# A minibinder on a GreA/GreB C-terminal domain protein

The surface covered by this 88-residue minibinder is largely helical, with strands and loops alongside, and it mixes charged and polar side chains with hydrophobic ones. It belongs to a transcription elongation factor GreA/GreB C-terminal domain-containing protein from Anaerolineales.

Target sequence: MSEGMMVTPLGYKLLQRKKERLEEVILTTQESLADMAQGDSGDGFQDSFLLETQMNIQRMDYELQEIKGLLGQATITLEPQQTDTVSIGHRVVLTLIYPSGEHEALIVVLTASPELSLVEDHLLNGELPVSPNSALGRAIYGGTSGSIFSYEIEGGTVNGQILKIEVWQPAFQLQEQPCYETISQ

Starting binder sequence: SLRFAEYANSIGLRAAELADVILRGEERRLAVDALHSPRRRRELVEAIRARVEEAVREFGLDPSEPEAEEATREAVQYILSQAYKVAQ

Folding the sequences together gives this model.
Amino acid sequence: MSEGMMVTPLGYKLLQRKKERLEEVILTTQESLADMAQGDSGDGFQDSFLLETQMNIQRMDYELQEIKGLLGQATITLEPQQTDTVSIGHRVVLTLIYPSGEHEALIVVLTASPELSLVEDHLLNGELPVSPNSALGRAIYGGTSGSIFSYEIEGGTVNGQILKIEVWQPAFQLQEQPCYETISQ
Amino acid sequence: SLRFAEYANSIGLRAAELADVILRGEERRLAVDALHSPRRRRELVEAIRARVEEAVREFGLDPSEPEAEEATREAVQYILSQAYKVAQ
Repeated sequence: MSEGMMVTPLGYKLLQRKKERLEEVILTTQESLADMAQGDSGDGFQDSFLLETQMNIQRMDYELQEIKGLLGQATITLEPQQTDTVSIGHRVVLTLIYPSGEHEALIVVLTASPELSLVEDHLLNGELPVSPNSALGRAIYGGTSGSIFSYEIEGGTVNGQILKIEVWQPAFQLQEQPCYETISQ
Repeated sequence: SLRFAEYANSIGLRAAELADVILRGEERRLAVDALHSPRRRRELVEAIRARVEEAVREFGLDPSEPEAEEATREAVQYILSQAYKVAQ
């Protein structure tokens, strides 16, 4: 039983932001539904839209309840300045050797599972978000720079080596800044 | 405000439909593989974003407008979250 899921400070903020956004959208959608229900509707256009709206409110509420549960169980990782071992909030440079003999170099960012979809706009090119619940994530979690590790895939054993452990620096400016400065080129 | 609610509702349903497609049978394995490769993950994310933006344009909105951008981001995040649940 995993008591308290560790999340990055950014991941917690993003989860809270998503919770607040869903609450806002659900409320405004419910108000629109109430307004439409007061109208005189004898044709199928409005009836179909009302049904779709009700279905979407249910979907959003389900998502909201999931996020509330996650926030209630989350433990925020305080700045992981210690990079002696791989933990949530670290950027890990590693290499893999597949059963085929093929080599690959990866840069992974260790985040909790619920953060994986949320951090997309904060990743640099080439960074792959990974959770400790994945095979690769389990194999490197708690490892040290230089550690040799392995994990199983359908085609056999993947062998790897941790090359470097860094504190992850999420990207903010490149993803949210309006592009006004292209004319001079 | 009623038009904003219609927009958000339509994009939400499109996201749910696309998530269902990703989670069905034969395509599931491809999505899982993509999430574990930086290049393939980026390609998948861009493909998902393009499909969501197409839905926004079909609704008659400009994807670059602030409210449309936020809803697009939310739809992409939802689809990815469903894919990651399957990949875990």

All structures and changes in binding described here are computed predictions, not measurements. Each trial makes one substitution in the baseline, the best binder up to that point.

## Helix 3 and the acidic site

Trial 1 evaluates Arg41→Leu, and this binder is predicted to bind far more weakly than the starting baseline. The binder's Arg41, in helix 3, forms a salt bridge with target Glu120 and rests against target Pro129. Leucine keeps the proline contact but has no charge to offer the glutamate. The binder shifts, and new contacts with target Glu102, Ser134 and Ile153 apparently cannot make up for the missing ion pair.

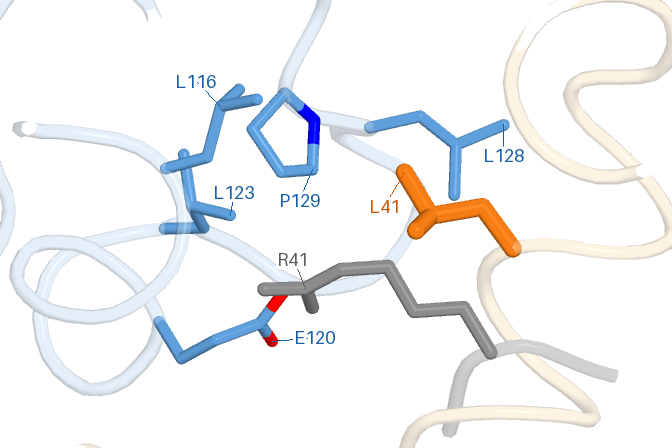
Arg41→Leu, with the old side chain in gray, the new one in orange, and target residues including Glu120 and Pro129 in blue. In every panel, a dashed line is a polar contact in that particular model; the text follows the consensus of the predictions, so the two can differ.

## Packing along helices 1 and 4

In trial 2, Gly12→Glu lowers predicted affinity relative to the baseline. The glycine, in helix 1, only grazes target Asn56 and Arg59, whereas glutamate pairs with target Arg21. The binder moves, losing the hydrogen bond from its Asn9 to target Asn56, along with the packing of its Leu13 and Glu74 against target Glu52 and Arg21, respectively. The new salt bridge seems to cost more than it returns.

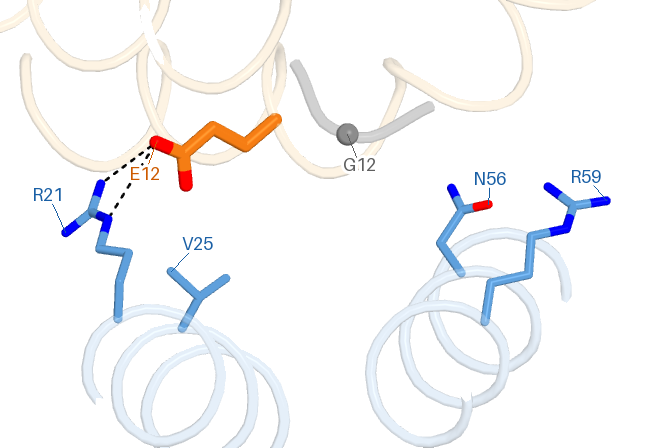
Gly12→Glu, shown with target Arg21, Val25, Asn56 and Arg59.

The computed effect of Tyr84→Ile in trial 3 is roughly neutral. From helix 4, both side chains lie against target Leu116 and Ser117, suggesting that a branched aliphatic group covers this patch about as well as an aromatic ring. The baseline keeps tyrosine.

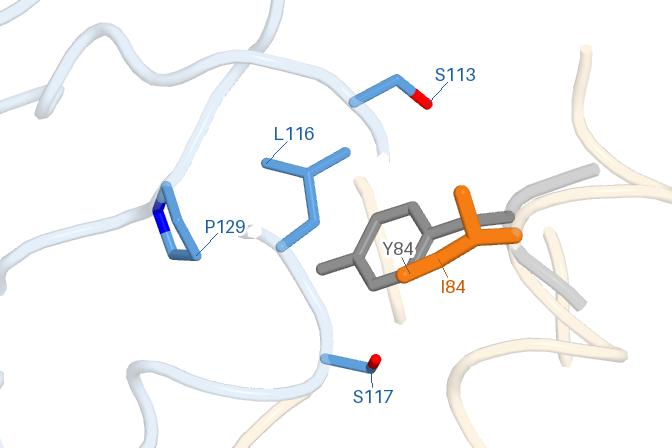
Tyr84→Ile, shown with target Ser113, Leu116, Ser117 and Pro129.

Versus the baseline, the Gly12→Ala variant of trial 4 is predicted to be about as good a binder. Alanine makes no lasting contact with the target, and binder Asn9 stops packing against target Thr53. A methyl group appears to be tolerated here without adding anything, and glycine stays.

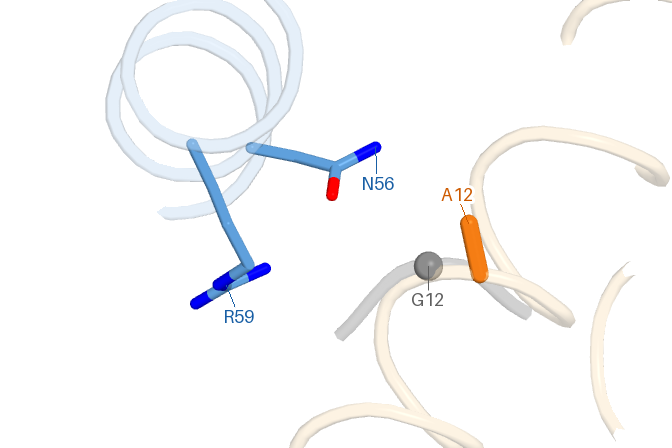
Gly12→Ala, shown with target Asn56 and Arg59.

In trial 5, Ser10→Leu confers improved predicted binding. Serine at this helix 1 position has no stable partner on the target, while leucine reaches the ring of target Phe49. Burying these nonpolar surfaces together plausibly explains the gain, perhaps helped by new packing between binder Phe4 and target Arg21. Leu10 is carried into the baseline.

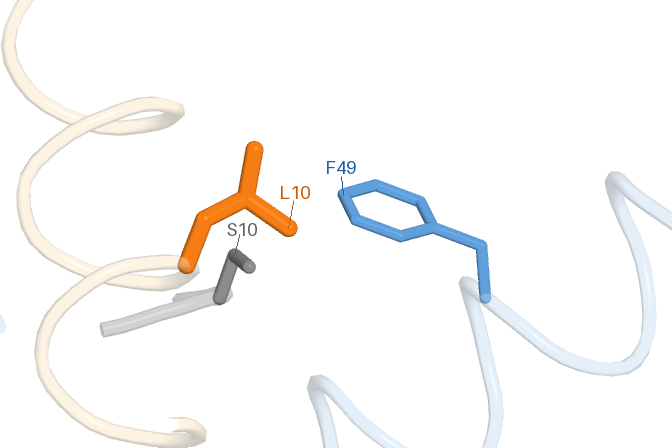
Ser10→Leu, shown with target Phe49.

The modelled grip of the Glu70→Tyr variant in trial 6 is tighter than before. The glutamate, in helix 4, both packs against target Arg21 and forms a salt bridge with it. Tyrosine gives up the charge pairing, keeps the packing and also reaches target Pro178, while binder Arg41 loses a contact with target Leu128. A broad ring may serve better here than an ion pair that must compete with water. Tyr70 joins Leu10 in the baseline.

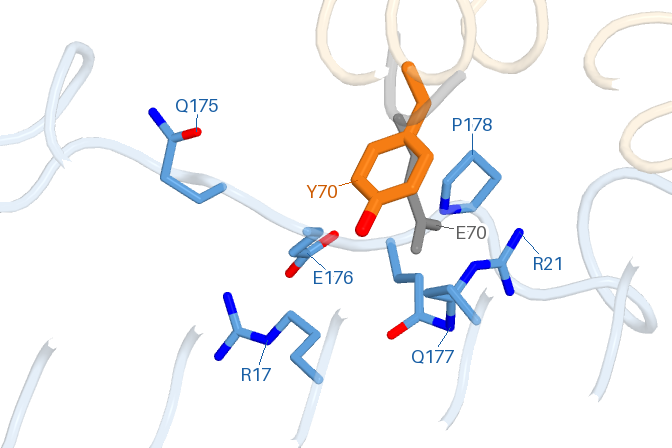
Glu70→Tyr, shown with target residues including Arg21 and Pro178.

## Polar contacts and the interface margins

Trial 7 evaluates Leu13→Gln, giving a binder expected to bind more weakly than the baseline. Both side chains reach from helix 1 to lie against target Glu52 and Asn56, and glutamine adds a hydrogen bond to target Thr53. That bond may not repay the cost of stripping water from the amide. Even polar target residues offer carbon surfaces on which a leucine can settle.

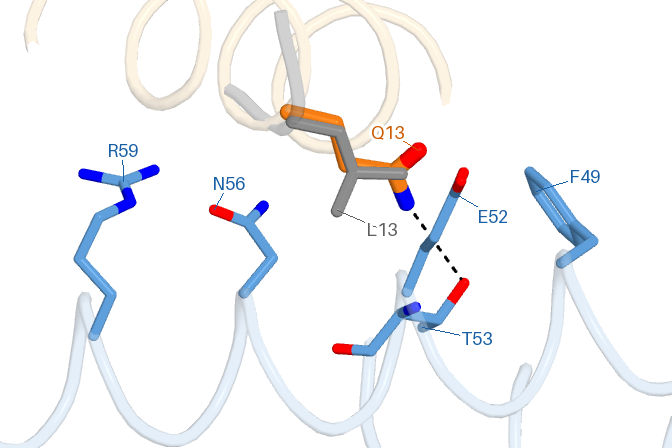
Leu13→Gln, shown with target residues including Glu52, Thr53 and Asn56.

In trial 8, Ala83→Ile keeps predicted affinity near the baseline. Neither side chain at this helix 4 position engages the target consistently, so the added bulk presumably has nothing to cover. A backbone hydrogen bond appears between binder Ser1 and target Glu24 without evident benefit, and alanine is retained.

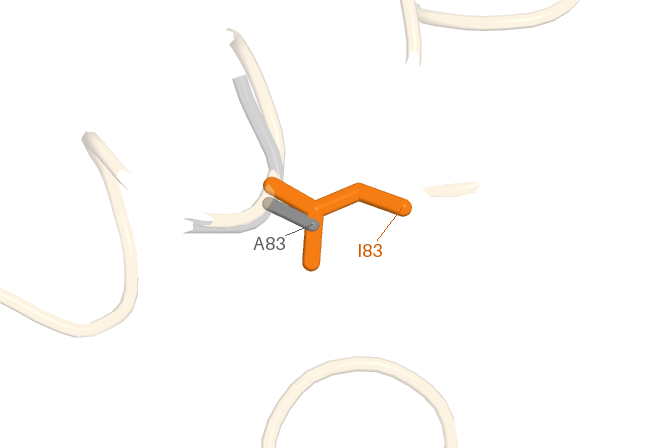
Ala83→Ile, with no target residue near enough to be drawn.

The effect of Asn9→Ala in trial 9 is a large reduction in predicted binding. The binder's Asn9, in helix 1, hydrogen-bonds to target Thr53 and Asn56, with a backbone hydrogen bond to Asn56 as well. Alanine merely brushes these residues, the binder shifts, and its Leu13 loses contact with target Asn56. The amide, both a donor and an acceptor, probably holds the helix in register.

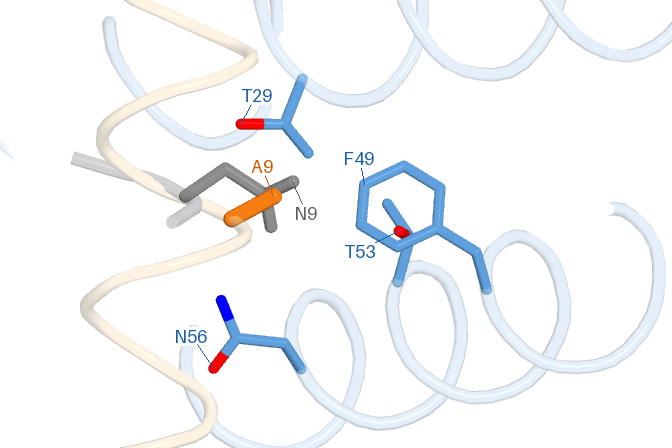
Asn9→Ala, shown with target Thr29, Phe49, Thr53 and Asn56.

Versus the baseline, the Glu74→Ala variant of trial 10 is predicted to be the weaker binder. This helix 4 glutamate, paired with target Arg21 in the starting design, only skims it in the current baseline. Alanine has no persistent target contact; binder Tyr70 loses target Pro178, while binder Phe4 gains target Glu24. Longer-range attraction to the arginine may matter, though the contacts alone do not settle the cause.

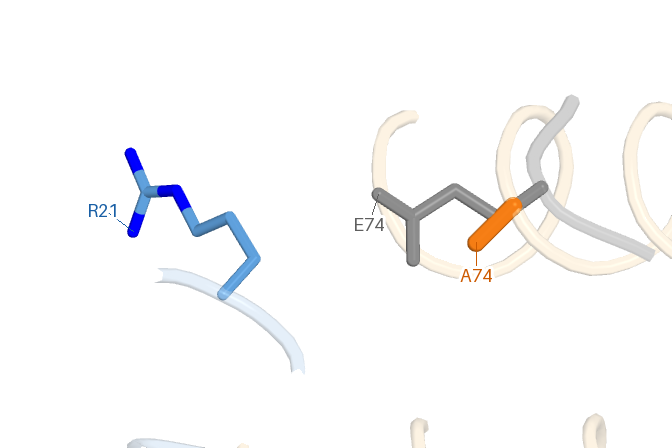
Glu74→Ala, shown with target Arg21.

In trial 11, Arg41→Ile confers greatly diminished binding in the model. The baseline arginine hydrogen-bonds to the backbone of target Leu116, besides pairing with target Glu120 and lying against target Pro129. Isoleucine retains only a glancing contact with the proline, and binder Pro38 trades target Gly126 for Leu136. As with leucine, a hydrophobic side chain seems unable to replace the arginine's reach and charge.

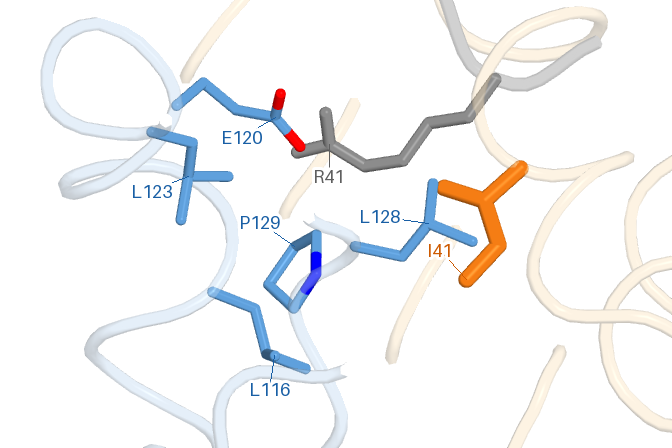
Arg41→Ile, shown with target residues including Leu116, Glu120 and Pro129.

## The first turns of helix 1

The predicted grip of the Arg3→Asn variant in trial 12 is not appreciably tighter or looser than before. Neither residue has a regular partner on the target, and arginine stays. Binder Tyr70 loses its contact with target Pro178 here too, which suggests that this contact alone is not decisive.

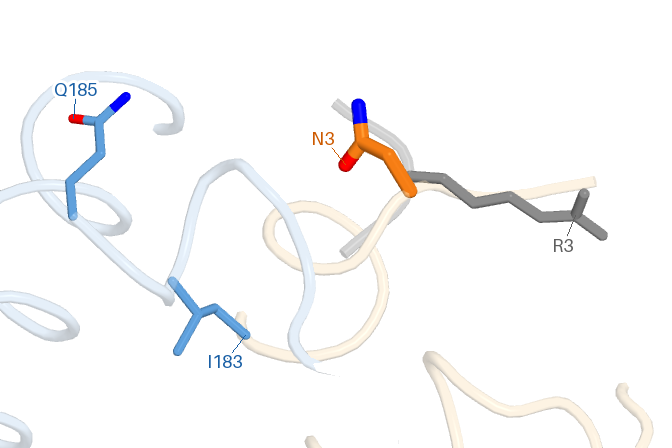
Arg3→Asn, shown with target Ile183 and Gln185.

Trial 13 evaluates Leu10→Phe, and this binder is computed to bind far more weakly than the baseline. Leucine sits against target Phe49, but phenylalanine finds no settled contact. Binder Asn9 also loses its backbone hydrogen bond to target Asn56, binder Arg42 its hydrogen bond to target Asn125, and binder Tyr70 its contact with target Pro178. The larger, rigid ring probably fits poorly, so hydrophobicity alone appears insufficient.

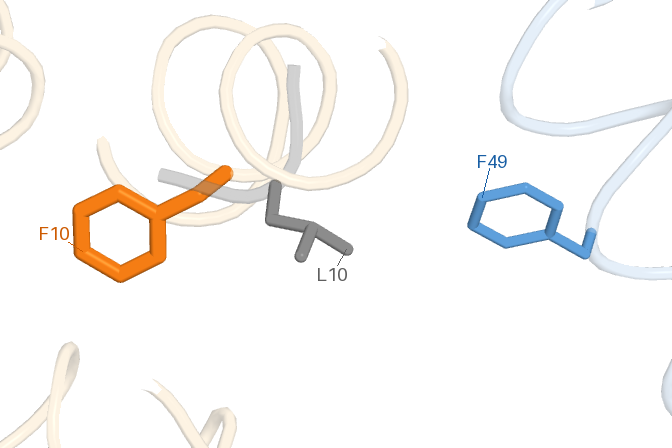
Leu10→Phe, shown with target Phe49.

In trial 14, Asn9→Ser lowers predicted affinity for the target. Serine touches target Thr53 but reproduces none of the asparagine's hydrogen bonds, and binder Tyr70 again parts from target Pro178. The penalty is smaller than with alanine, perhaps because some packing survives, but the short side chain seems unable to span target Thr53 and Asn56.

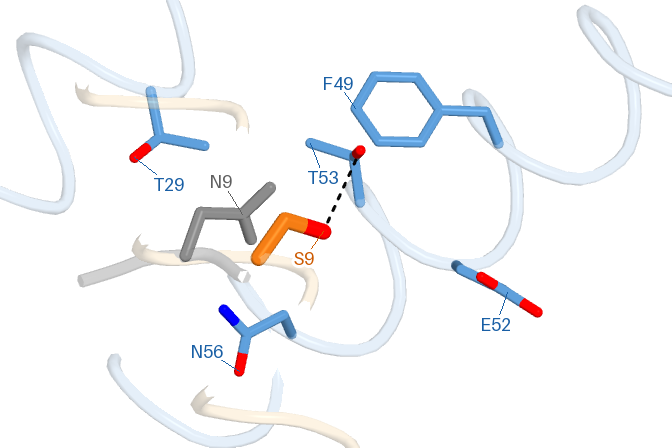
Asn9→Ser, shown with target residues including Thr53 and Asn56.

## Helix 4 beside target Arg21

The effect of Tyr70→Arg in trial 15, judged against the baseline, is a reduction in predicted binding. Arginine still lies against target Arg21, but it gives up target Pro178 and brings two positive charges together. Binder Glu67 gains a salt bridge to Arg21, while binder Arg73 loses its own to target Asp121 and binder Phe4 leaves target Val25. Charge repulsion is a likely contributor.

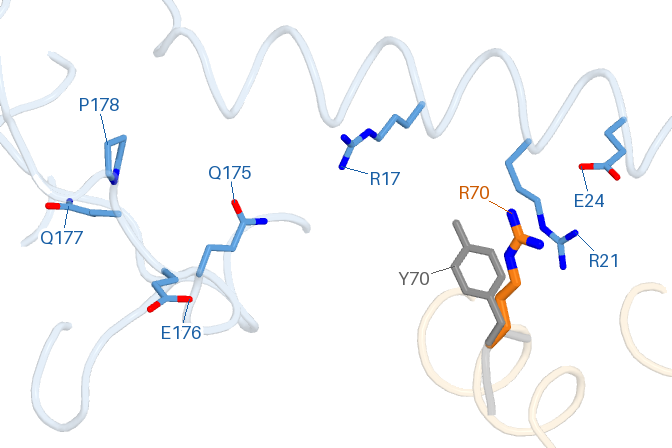
Tyr70→Arg, shown with target residues including Arg17, Arg21 and Pro178.

## The interface as a whole

The best design overall carries Ser10→Leu and Glu70→Tyr. It is predicted to bind far better than the starting design, and its interface is modelled with confidence.

Final binder sequence: SLRFAEYANLIGLRAAELADVILRGEERRLAVDALHSPRRRRELVEAIRARVEEAVREFGLDPSEPEAEYATREAVQYILSQAYKVAQ

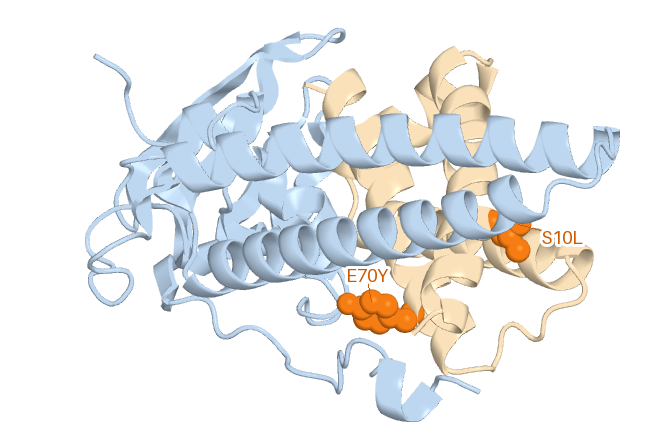
The final complex, with the target in pale blue, the binder in pale orange, and the substituted side chains Leu10 and Tyr70 as orange spheres.

The predictions favor two polar anchors on the binder: Asn9, hydrogen-bonded to target Thr53 and Asn56, and Arg41, engaging target Glu120 and the Leu116 backbone. Around them they favor leucine at position 10 against target Phe49, leucine at 13 against target Glu52 and Asn56, tyrosine at 70 against target Arg21, and glutamate nearby at 74. Binder position 84 accepts either tyrosine or isoleucine, while positions 3 and 83 are indifferent to the substitutions tried.

The changes to avoid, on these predictions, are a shorter side chain at 9, a hydrophobic one at 41, phenylalanine at 10, glutamine at 13 and a positive charge at 70. Position 12 is best kept small. An added salt bridge or hydrogen bond is no assurance of a gain on this surface, where the favored binders keep their polar anchors and add packing of the appropriate shape.